# Side-chain changes in a minibinder against a PRC-barrel protein

The target is a PRC-barrel domain-containing protein from Actinomycetota.

Target sequence: MELWNYRPDVYDRNQSLDLVGYHVQATDGKIGSIDEATYEVGESYVIIDTGPWIFGKKVMLPGSVITRIDPQERNVYVSRTKEEIKNAPEFDEGSFKEPDYRQRLGDYYGRFPQTF

Starting minibinder sequence: SEETRRERLLRIAVPLIRRAIIVILRRLKKVEEEGGEEEQREKDMRDLNGKLKSLRDVLANPENYDSEYLEDVIINVRKFLQ

The two are predicted to dock like this:
Amino acid sequence: MELWNYRPDVYDRNQSLDLVGYHVQATDGKIGSIDEATYEVGESYVIIDTGPWIFGKKVMLPGSVITRIDPQERNVYVSRTKEEIKNAPEFDEGSFKEPDYRQRLGDYYGRFPQTF
Amino acid sequence: SEETRRERLLRIAVPLIRRAIIVILRRLKKVEEEGGEEEQREKDMRDLNGKLKSLRDVLANPENYDSEYLEDVIINVRKFLQ
């Protein structure tokens, strides 16, 4: 599935680069830092600790929304705005693995055109 | 300047954060003591602990927070305390 994969021109799976700890930049500002990342084909996503932005909450982003990775500055850039990310189906660390969450999130992010 | 604005926002935020931490700790005790569904209690605990961690990080590492983040802190903490 294209949505749940990192873009091959953005993330080189052979490098085994660890994205945990990277700062995440939406198109209109910083949203937090990567707390967890997965790298499986078809199940690639990041979980972001938003700190005070969405007060004490985390968010999940599918891997395909990442448009640039800068290992030197430890930045990840995504193709969505802060408002779009804030309005996504709520992430819950205790229940996000239940089958319907990924489906709801995929339906949500599939509404927006991919850019770049 | 951004640094002057950031320092002003910190002076506003710090007392609010300290009060909110006390309230969060009190609510964590109440969630542990009260009955209810286990899954909902776990969610409530995670939410409160996430808030606590976020506020403690602002106090411990204020240099990591720019004016925009501090504005979000102030808004969110005030809503939480009302």
């Amino acid at each position: 599935m294209e949505l749940w994969n990192y873009r091959p021109d953005v993330y080189d799976r052979n490098q085994s680069l660890d994205l945990v700890g990277y700062h995440v930049q939406a198109t209109d500002g910083k949203i937090g830092s990567i707390d967890e990342a997965t790298y499986e084909v078809g199940e690639s996503y990041v979980i972001i600790d938003t700190g005070p932005w969405i007060f004490g909450k985390k968010v999940m982003l599918p891997g395909s929304v990442i448009t640039r990775i800068d290992p030197q500055e430890r930045n990840v850039y995504v193709s969505r705005t802060k408002e779009e990310i804030k309005n996504a189906p709520e992430f819950d660390e205790g229940s996000f693995k239940e089958p319907d969450y990924r489906q709801r999130l995929g339906d949500y992010y599939g509404r927006f055109p991919q850019t770049f | 300047s951004e640094e002057t604005r950031r320092e002003r926002l910190l002076r506003i935020a710090v007392p609010l954060i300290r009060r909110a931490i006390i309230v969060i700790l009190r609510r964590l005790k109440k969630v542990e003591e009260e009955g209810g569904e286990e899954e909902q209690r776990e969610k409530d605990m995670r939410d409160l602990n996430g808030k606590l961690k976020s506020l403690r990080d602002v106090l411990a590492n204020p240099e990591n927070y720019d004016s925009e983040y501090l504005e979000d802190v102030i808004i969110n903490v005030r809503k939480f305390l009302q």

All structures and effects described here are computed predictions, not measurements, and real binding may differ.

## K51H and F80M

The starting design is the first template, against which changes are judged. Its K51, in helix 2, and F80, in helix 3, both lie against target F55. With histidine and methionine in their places, the variant is predicted to bind worse. It cannot be placed reliably on the target. Poorer coverage of the F55 ring is a possible cause, but either change could be responsible.

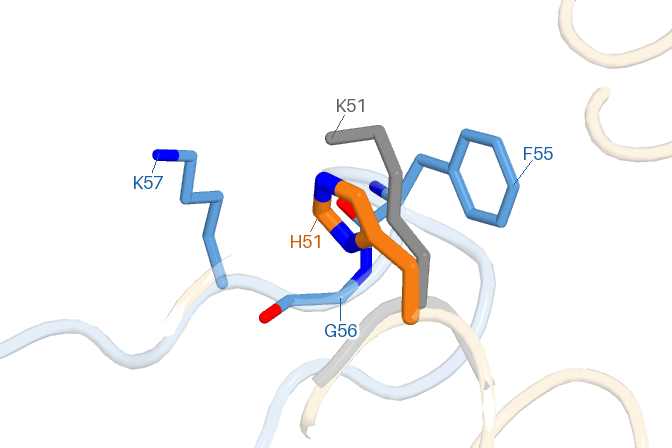
K51H laid onto the template's pose near target F55, G56 and K57, with the old side chain gray, the new one orange and target residues blue. Only one of the repeated predictions is pictured each time, with dashes for its possible hydrogen bonds; the text counts only contacts that most of the models share.

## K51Y and S54I

Tyrosine replaces binder K51 beside target F55, and isoleucine replaces S54, a helix 2 residue that touches target G51 and hydrogen-bonds to its backbone. The pair is expected to reduce affinity. No dependable binding geometry emerges. Two bulkier groups may crowd the target loop, though their effects cannot be separated.

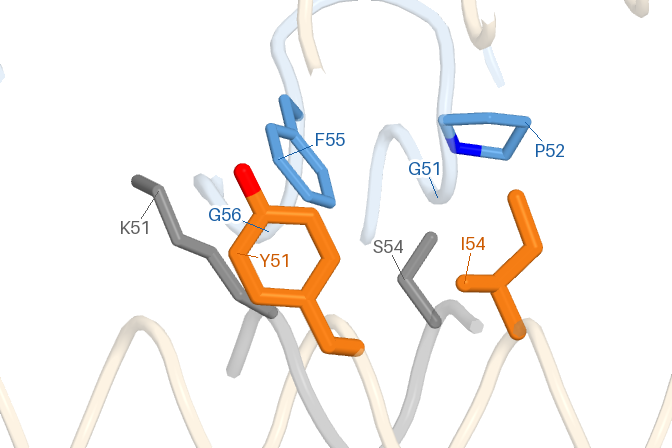
S54I and K51Y laid onto the template's pose, with target G51, P52, F55 and G56.

## Y69E

Binder Y69, in helix 3, rests against target K30 and P52. Changing it to glutamate is expected to enhance affinity greatly, and this variant becomes the template. E69 forms a salt bridge with target K30, and D66 in the adjoining binder loop gains one too. The benefit probably reflects some combination of removing a bulky ring and offering the lysine acidic partners.

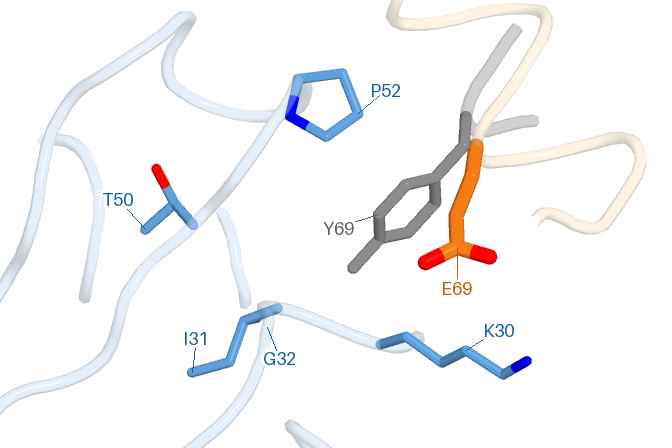
Y69E with target K30, I31, G32, T50 and P52.

## D66W and N76M

Binder D66 now pairs with target K30, while N76 in helix 3 hydrogen-bonds to the backbone of target P52 and W53 and touches F55. A variant with tryptophan and methionine at these respective positions is predicted to bind much worse. Its placement is too uncertain to assign contacts. Tryptophan lacks the charge and methionine lacks the amide, so the loss of either polar interaction could contribute.

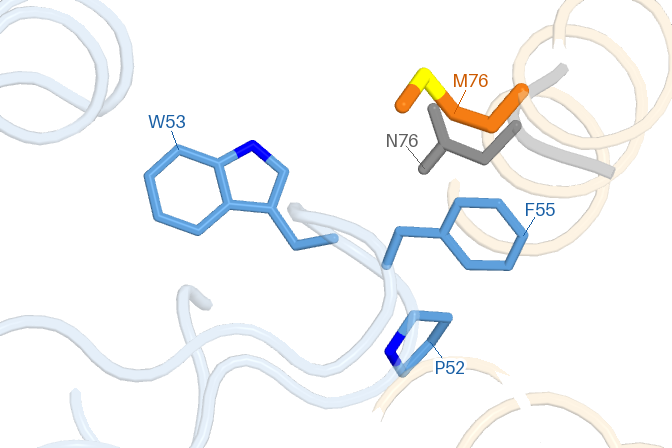
N76M with target P52, W53 and F55.

## E69L

Leucine takes the place of binder E69, removing a salt-bridge partner of target K30. The change is expected to reduce affinity. L69 finds no lasting contact, which suggests that the charge pair is given up with nothing in return.

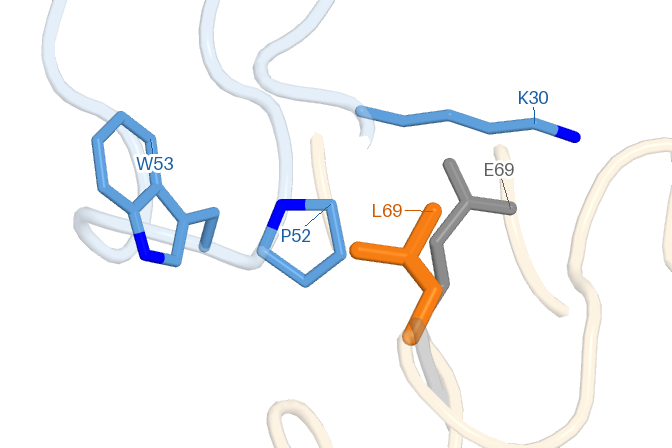
E69L with target K30, P52 and W53.

## E68V

Binder E68, also in helix 3, forms a salt bridge with K82 in a target helix. With valine here, predicted affinity is about the same, and the template keeps E68. V68 has no persistent partner, while binder E69 settles against target K30. The bridge to K82 appears to contribute little.

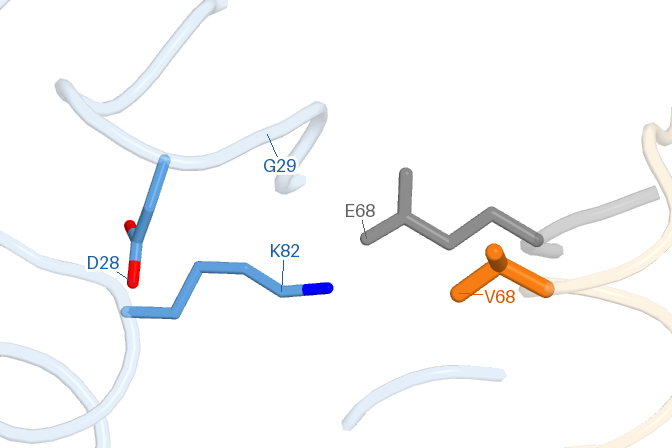
E68V with target D28, G29 and K82.

## D66N and E69A

Binder D66 and E69, both paired with target K30, become asparagine and alanine. This variant is predicted to bind worse. N66 holds no stable contact, and A69 only grazes target P52. Leaving the lysine without these acidic partners is a likely cause, although the share of each change is unknown.

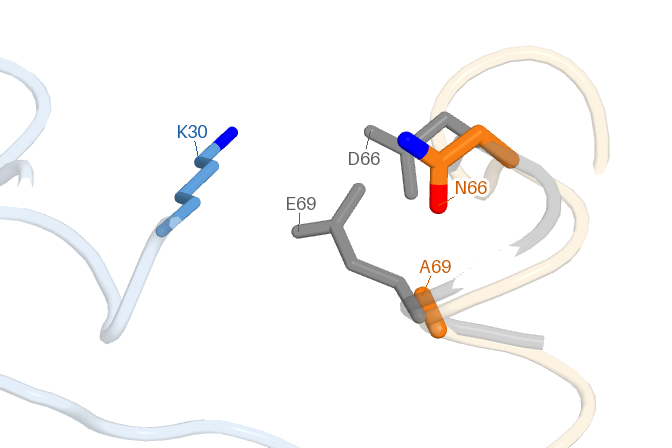
E69A and D66N with target K30.

## K51I and E69W

In the template, binder K51 lies against target F55 and hydrogen-bonds to its backbone, while E69 pairs with target K30. Changing them to isoleucine and tryptophan is expected to reduce affinity sharply.

I51 still touches F55 but makes no hydrogen bond, and W69 spreads across target K30, I31, G32 and P52. Binder V77 gains contact with F55, whereas binder L55 loses it and D72 parts from target W53. The large ring may disturb the surrounding fit, though the isoleucine could also be at fault.

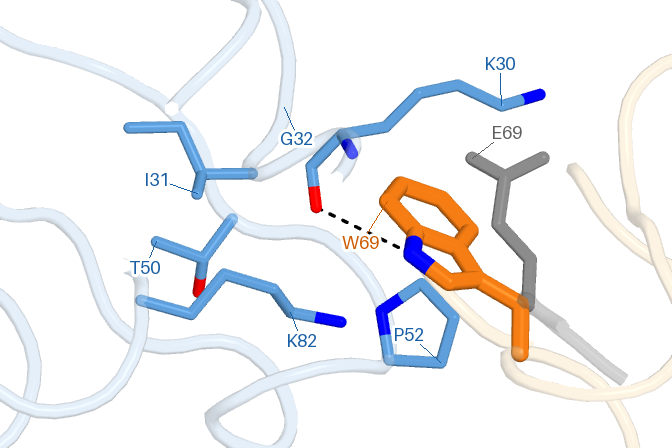
E69W with target K30, I31, G32, T50, P52 and K82.

## L55K

Binder L55, in helix 2, presents a hydrophobic surface to target F55. With lysine in its place, the variant is predicted to bind far worse. The model finds no trustworthy arrangement of the complex, plausibly because burying a charge here costs hydration that a leucine never has to give up.

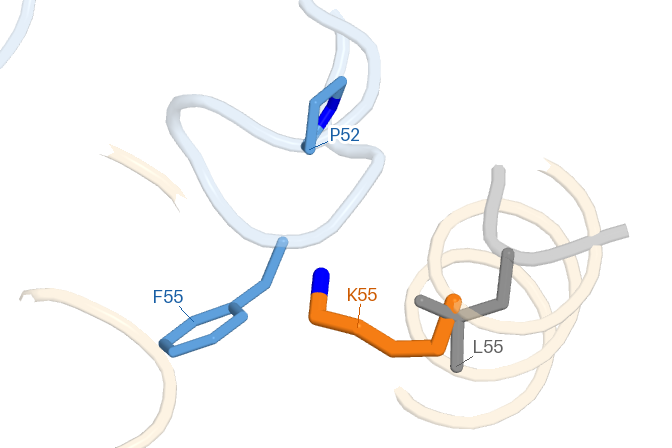
L55K with target P52 and F55.

## I22P and E39K

Neither binder I22, in helix 1, nor E39, in helix 2, has a regular partner on the target. Replacing them with proline and lysine is expected to enhance affinity, and both changes enter the template.

K39 forms a salt bridge with target E98, while P22 remains out of contact. Elsewhere, binder V77 meets target F55, and binder D47 comes near the like charge of target E90. The charge reversal is the more evident explanation, but it is not tested alone. Proline usually strains a helix, and the contacts do not reveal its role here.

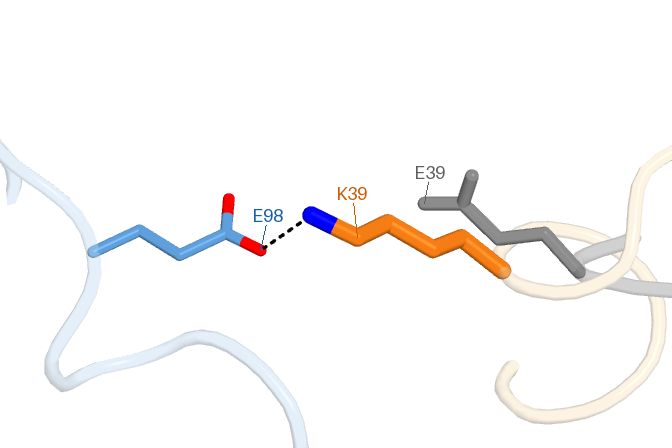
E39K with target E98.

## S54V

Binder S54, which touches target G51 and hydrogen-bonds to its backbone, becomes valine. The variant is predicted to bind better and serves as the next template.

V54 sits against both G51 and P52 of the target, and binder E69 and D72 also gain contact with P52. Binder K51 loses its hydrogen bond to target F55, and V77 loses touch with that residue. Closer packing around the proline apparently outweighs these losses. The earlier S54I result may reflect isoleucine's extra carbon or the accompanying K51Y.

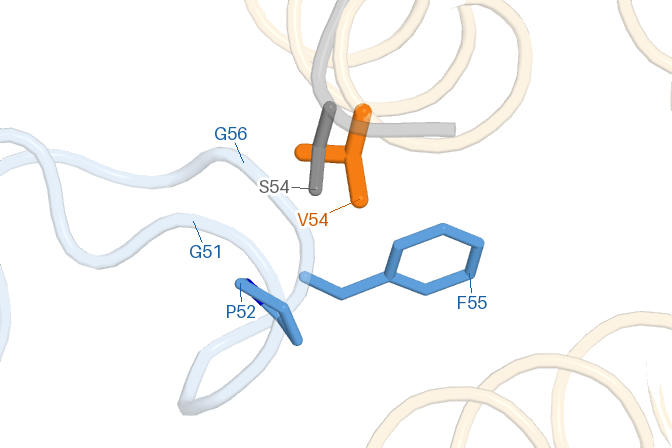
S54V with target G51, P52, F55 and G56.

## D72Y

In helix 3, binder D72 lies alongside target P52 and W53. Tyrosine leaves predicted affinity essentially unchanged and is not adopted. Y72 keeps both contacts and adds a hydrogen bond to target K82, which may do little more than replace a bond to water.

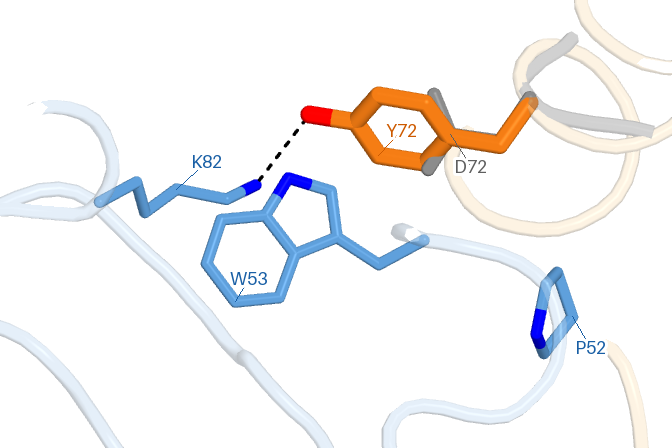
D72Y with target P52, W53 and K82.

## E68D

This change shortens binder E68, the partner of target K82, while preserving its charge. No appreciable shift in affinity is expected, so the template stands. D68 makes no sustained contact, presumably for lack of reach, which again suggests that this bridge is dispensable.

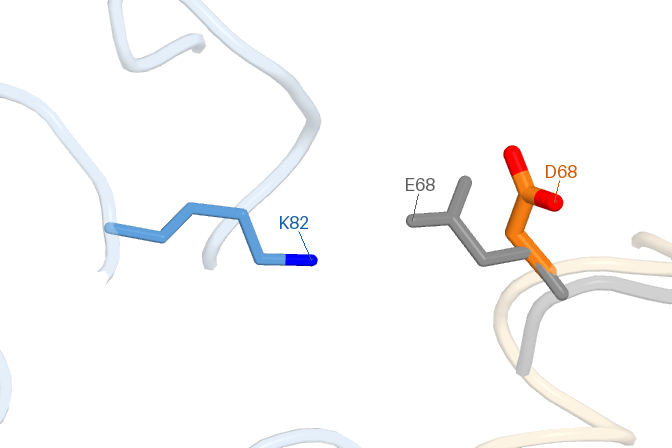
E68D with target K82.

## E69M

Binder E69 now touches target P52 as well as pairing with K30. A methionine variant is predicted to bind about equally well, and glutamate is retained. M69 loses the salt bridge but stays against P52. Its flexible, nonpolar chain may compensate through packing, as leucine did not, although leucine was tested on an earlier template.

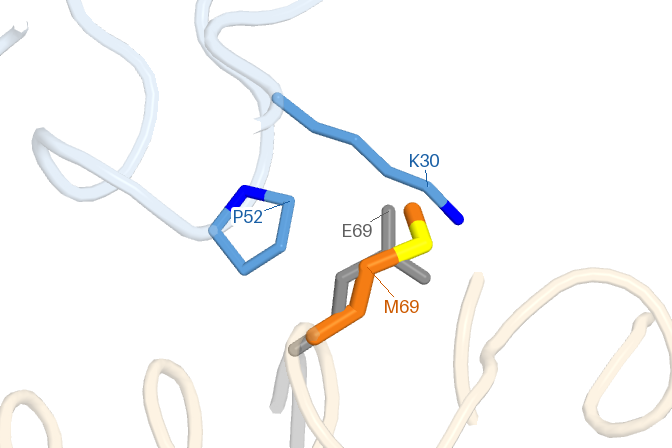
E69M with target K30 and P52.

## Y65L

Binder Y65 leans on target P52 from the loop before helix 3. Changing it to leucine is expected to have little effect on affinity and is not carried forward. L65 only brushes P52, binder V73 loses its contact there, and binder V54 gains one with target F55. These shifts may roughly cancel.

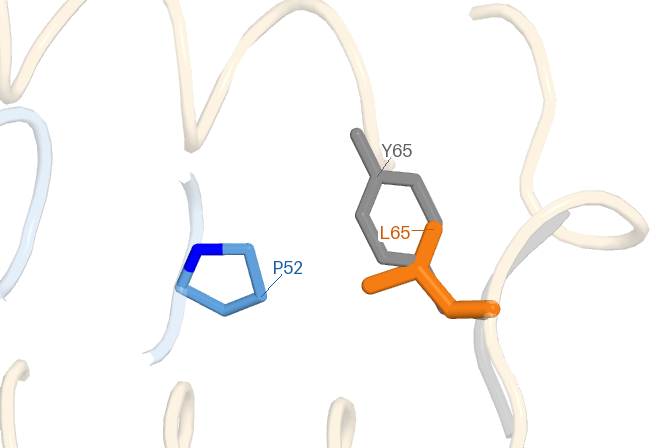
Y65L with target P52.

## E68Y

Tyrosine replaces binder E68, removing the charge that pairs with target K82. Predicted binding stays level with that of the template, which is kept. Y68 does not engage the target consistently, so, like valine and aspartate, it points to a tolerant position.

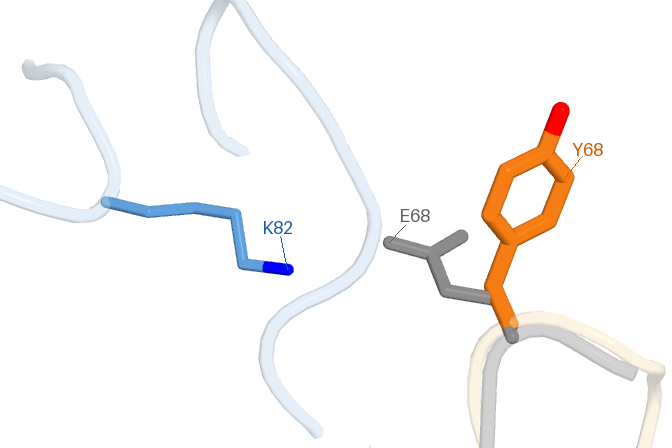
E68Y with target K82.

## The resulting design and what the target favors

The best design carries I22P, E39K, S54V and Y69E. It is predicted to bind far better than the starting design, and its interface is modelled with confidence.

Final sequence: SEETRRERLLRIAVPLIRRAIPVILRRLKKVEEEGGEEKQREKDMRDLNGKLKVLRDVLANPENYDSEELEDVIINVRKFLQ

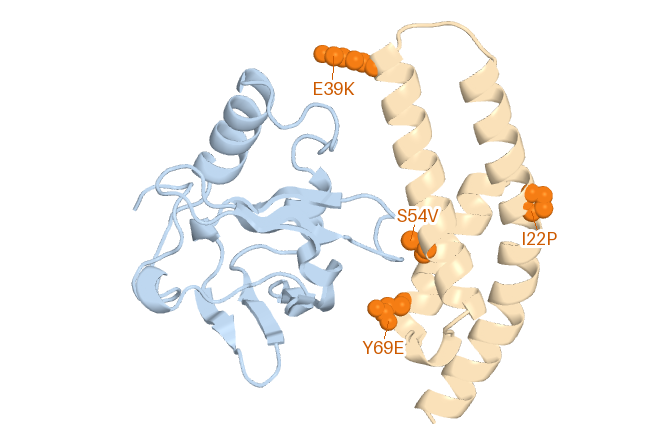
The whole final complex, with the target pale blue, the binder pale orange and side chains that differ from the start as orange spheres.

The predictions favor a binder whose helices 2 and 3 fit closely around the target loop from G51 to F55. Target F55 is met by hydrophobic L55 and F80 and the long chain of binder K51. Target P52 is surrounded by binder V54, Y65, E69, D72 and V73, with a small nonpolar residue preferred to serine at position 54. The amide of binder N76 supplies hydrogen bonds to the loop's backbone. The evidence for binder positions 51, 66, 76 and 80 comes only from paired changes.

Around this center, the predictions favor complementary charges: acidic binder residues at 66 and 69 facing target K30, and probably lysine at 39 facing target E98. Methionine also serves at 69 where it reaches P52. Binder K43, R46, D47 and K53 pair with target E90, D92, K57 and D49, respectively, but their importance is untested. Binder positions 65, 68 and 72 tolerate the changes tried without gaining from them.

The predictions argue most directly against a positive charge at binder position 55 and against tyrosine or leucine at 69. On the weaker evidence of paired changes, they also disfavor tryptophan at 69, neutralizing both partners of target K30, and replacing binder K51, N76 or F80 around target F55.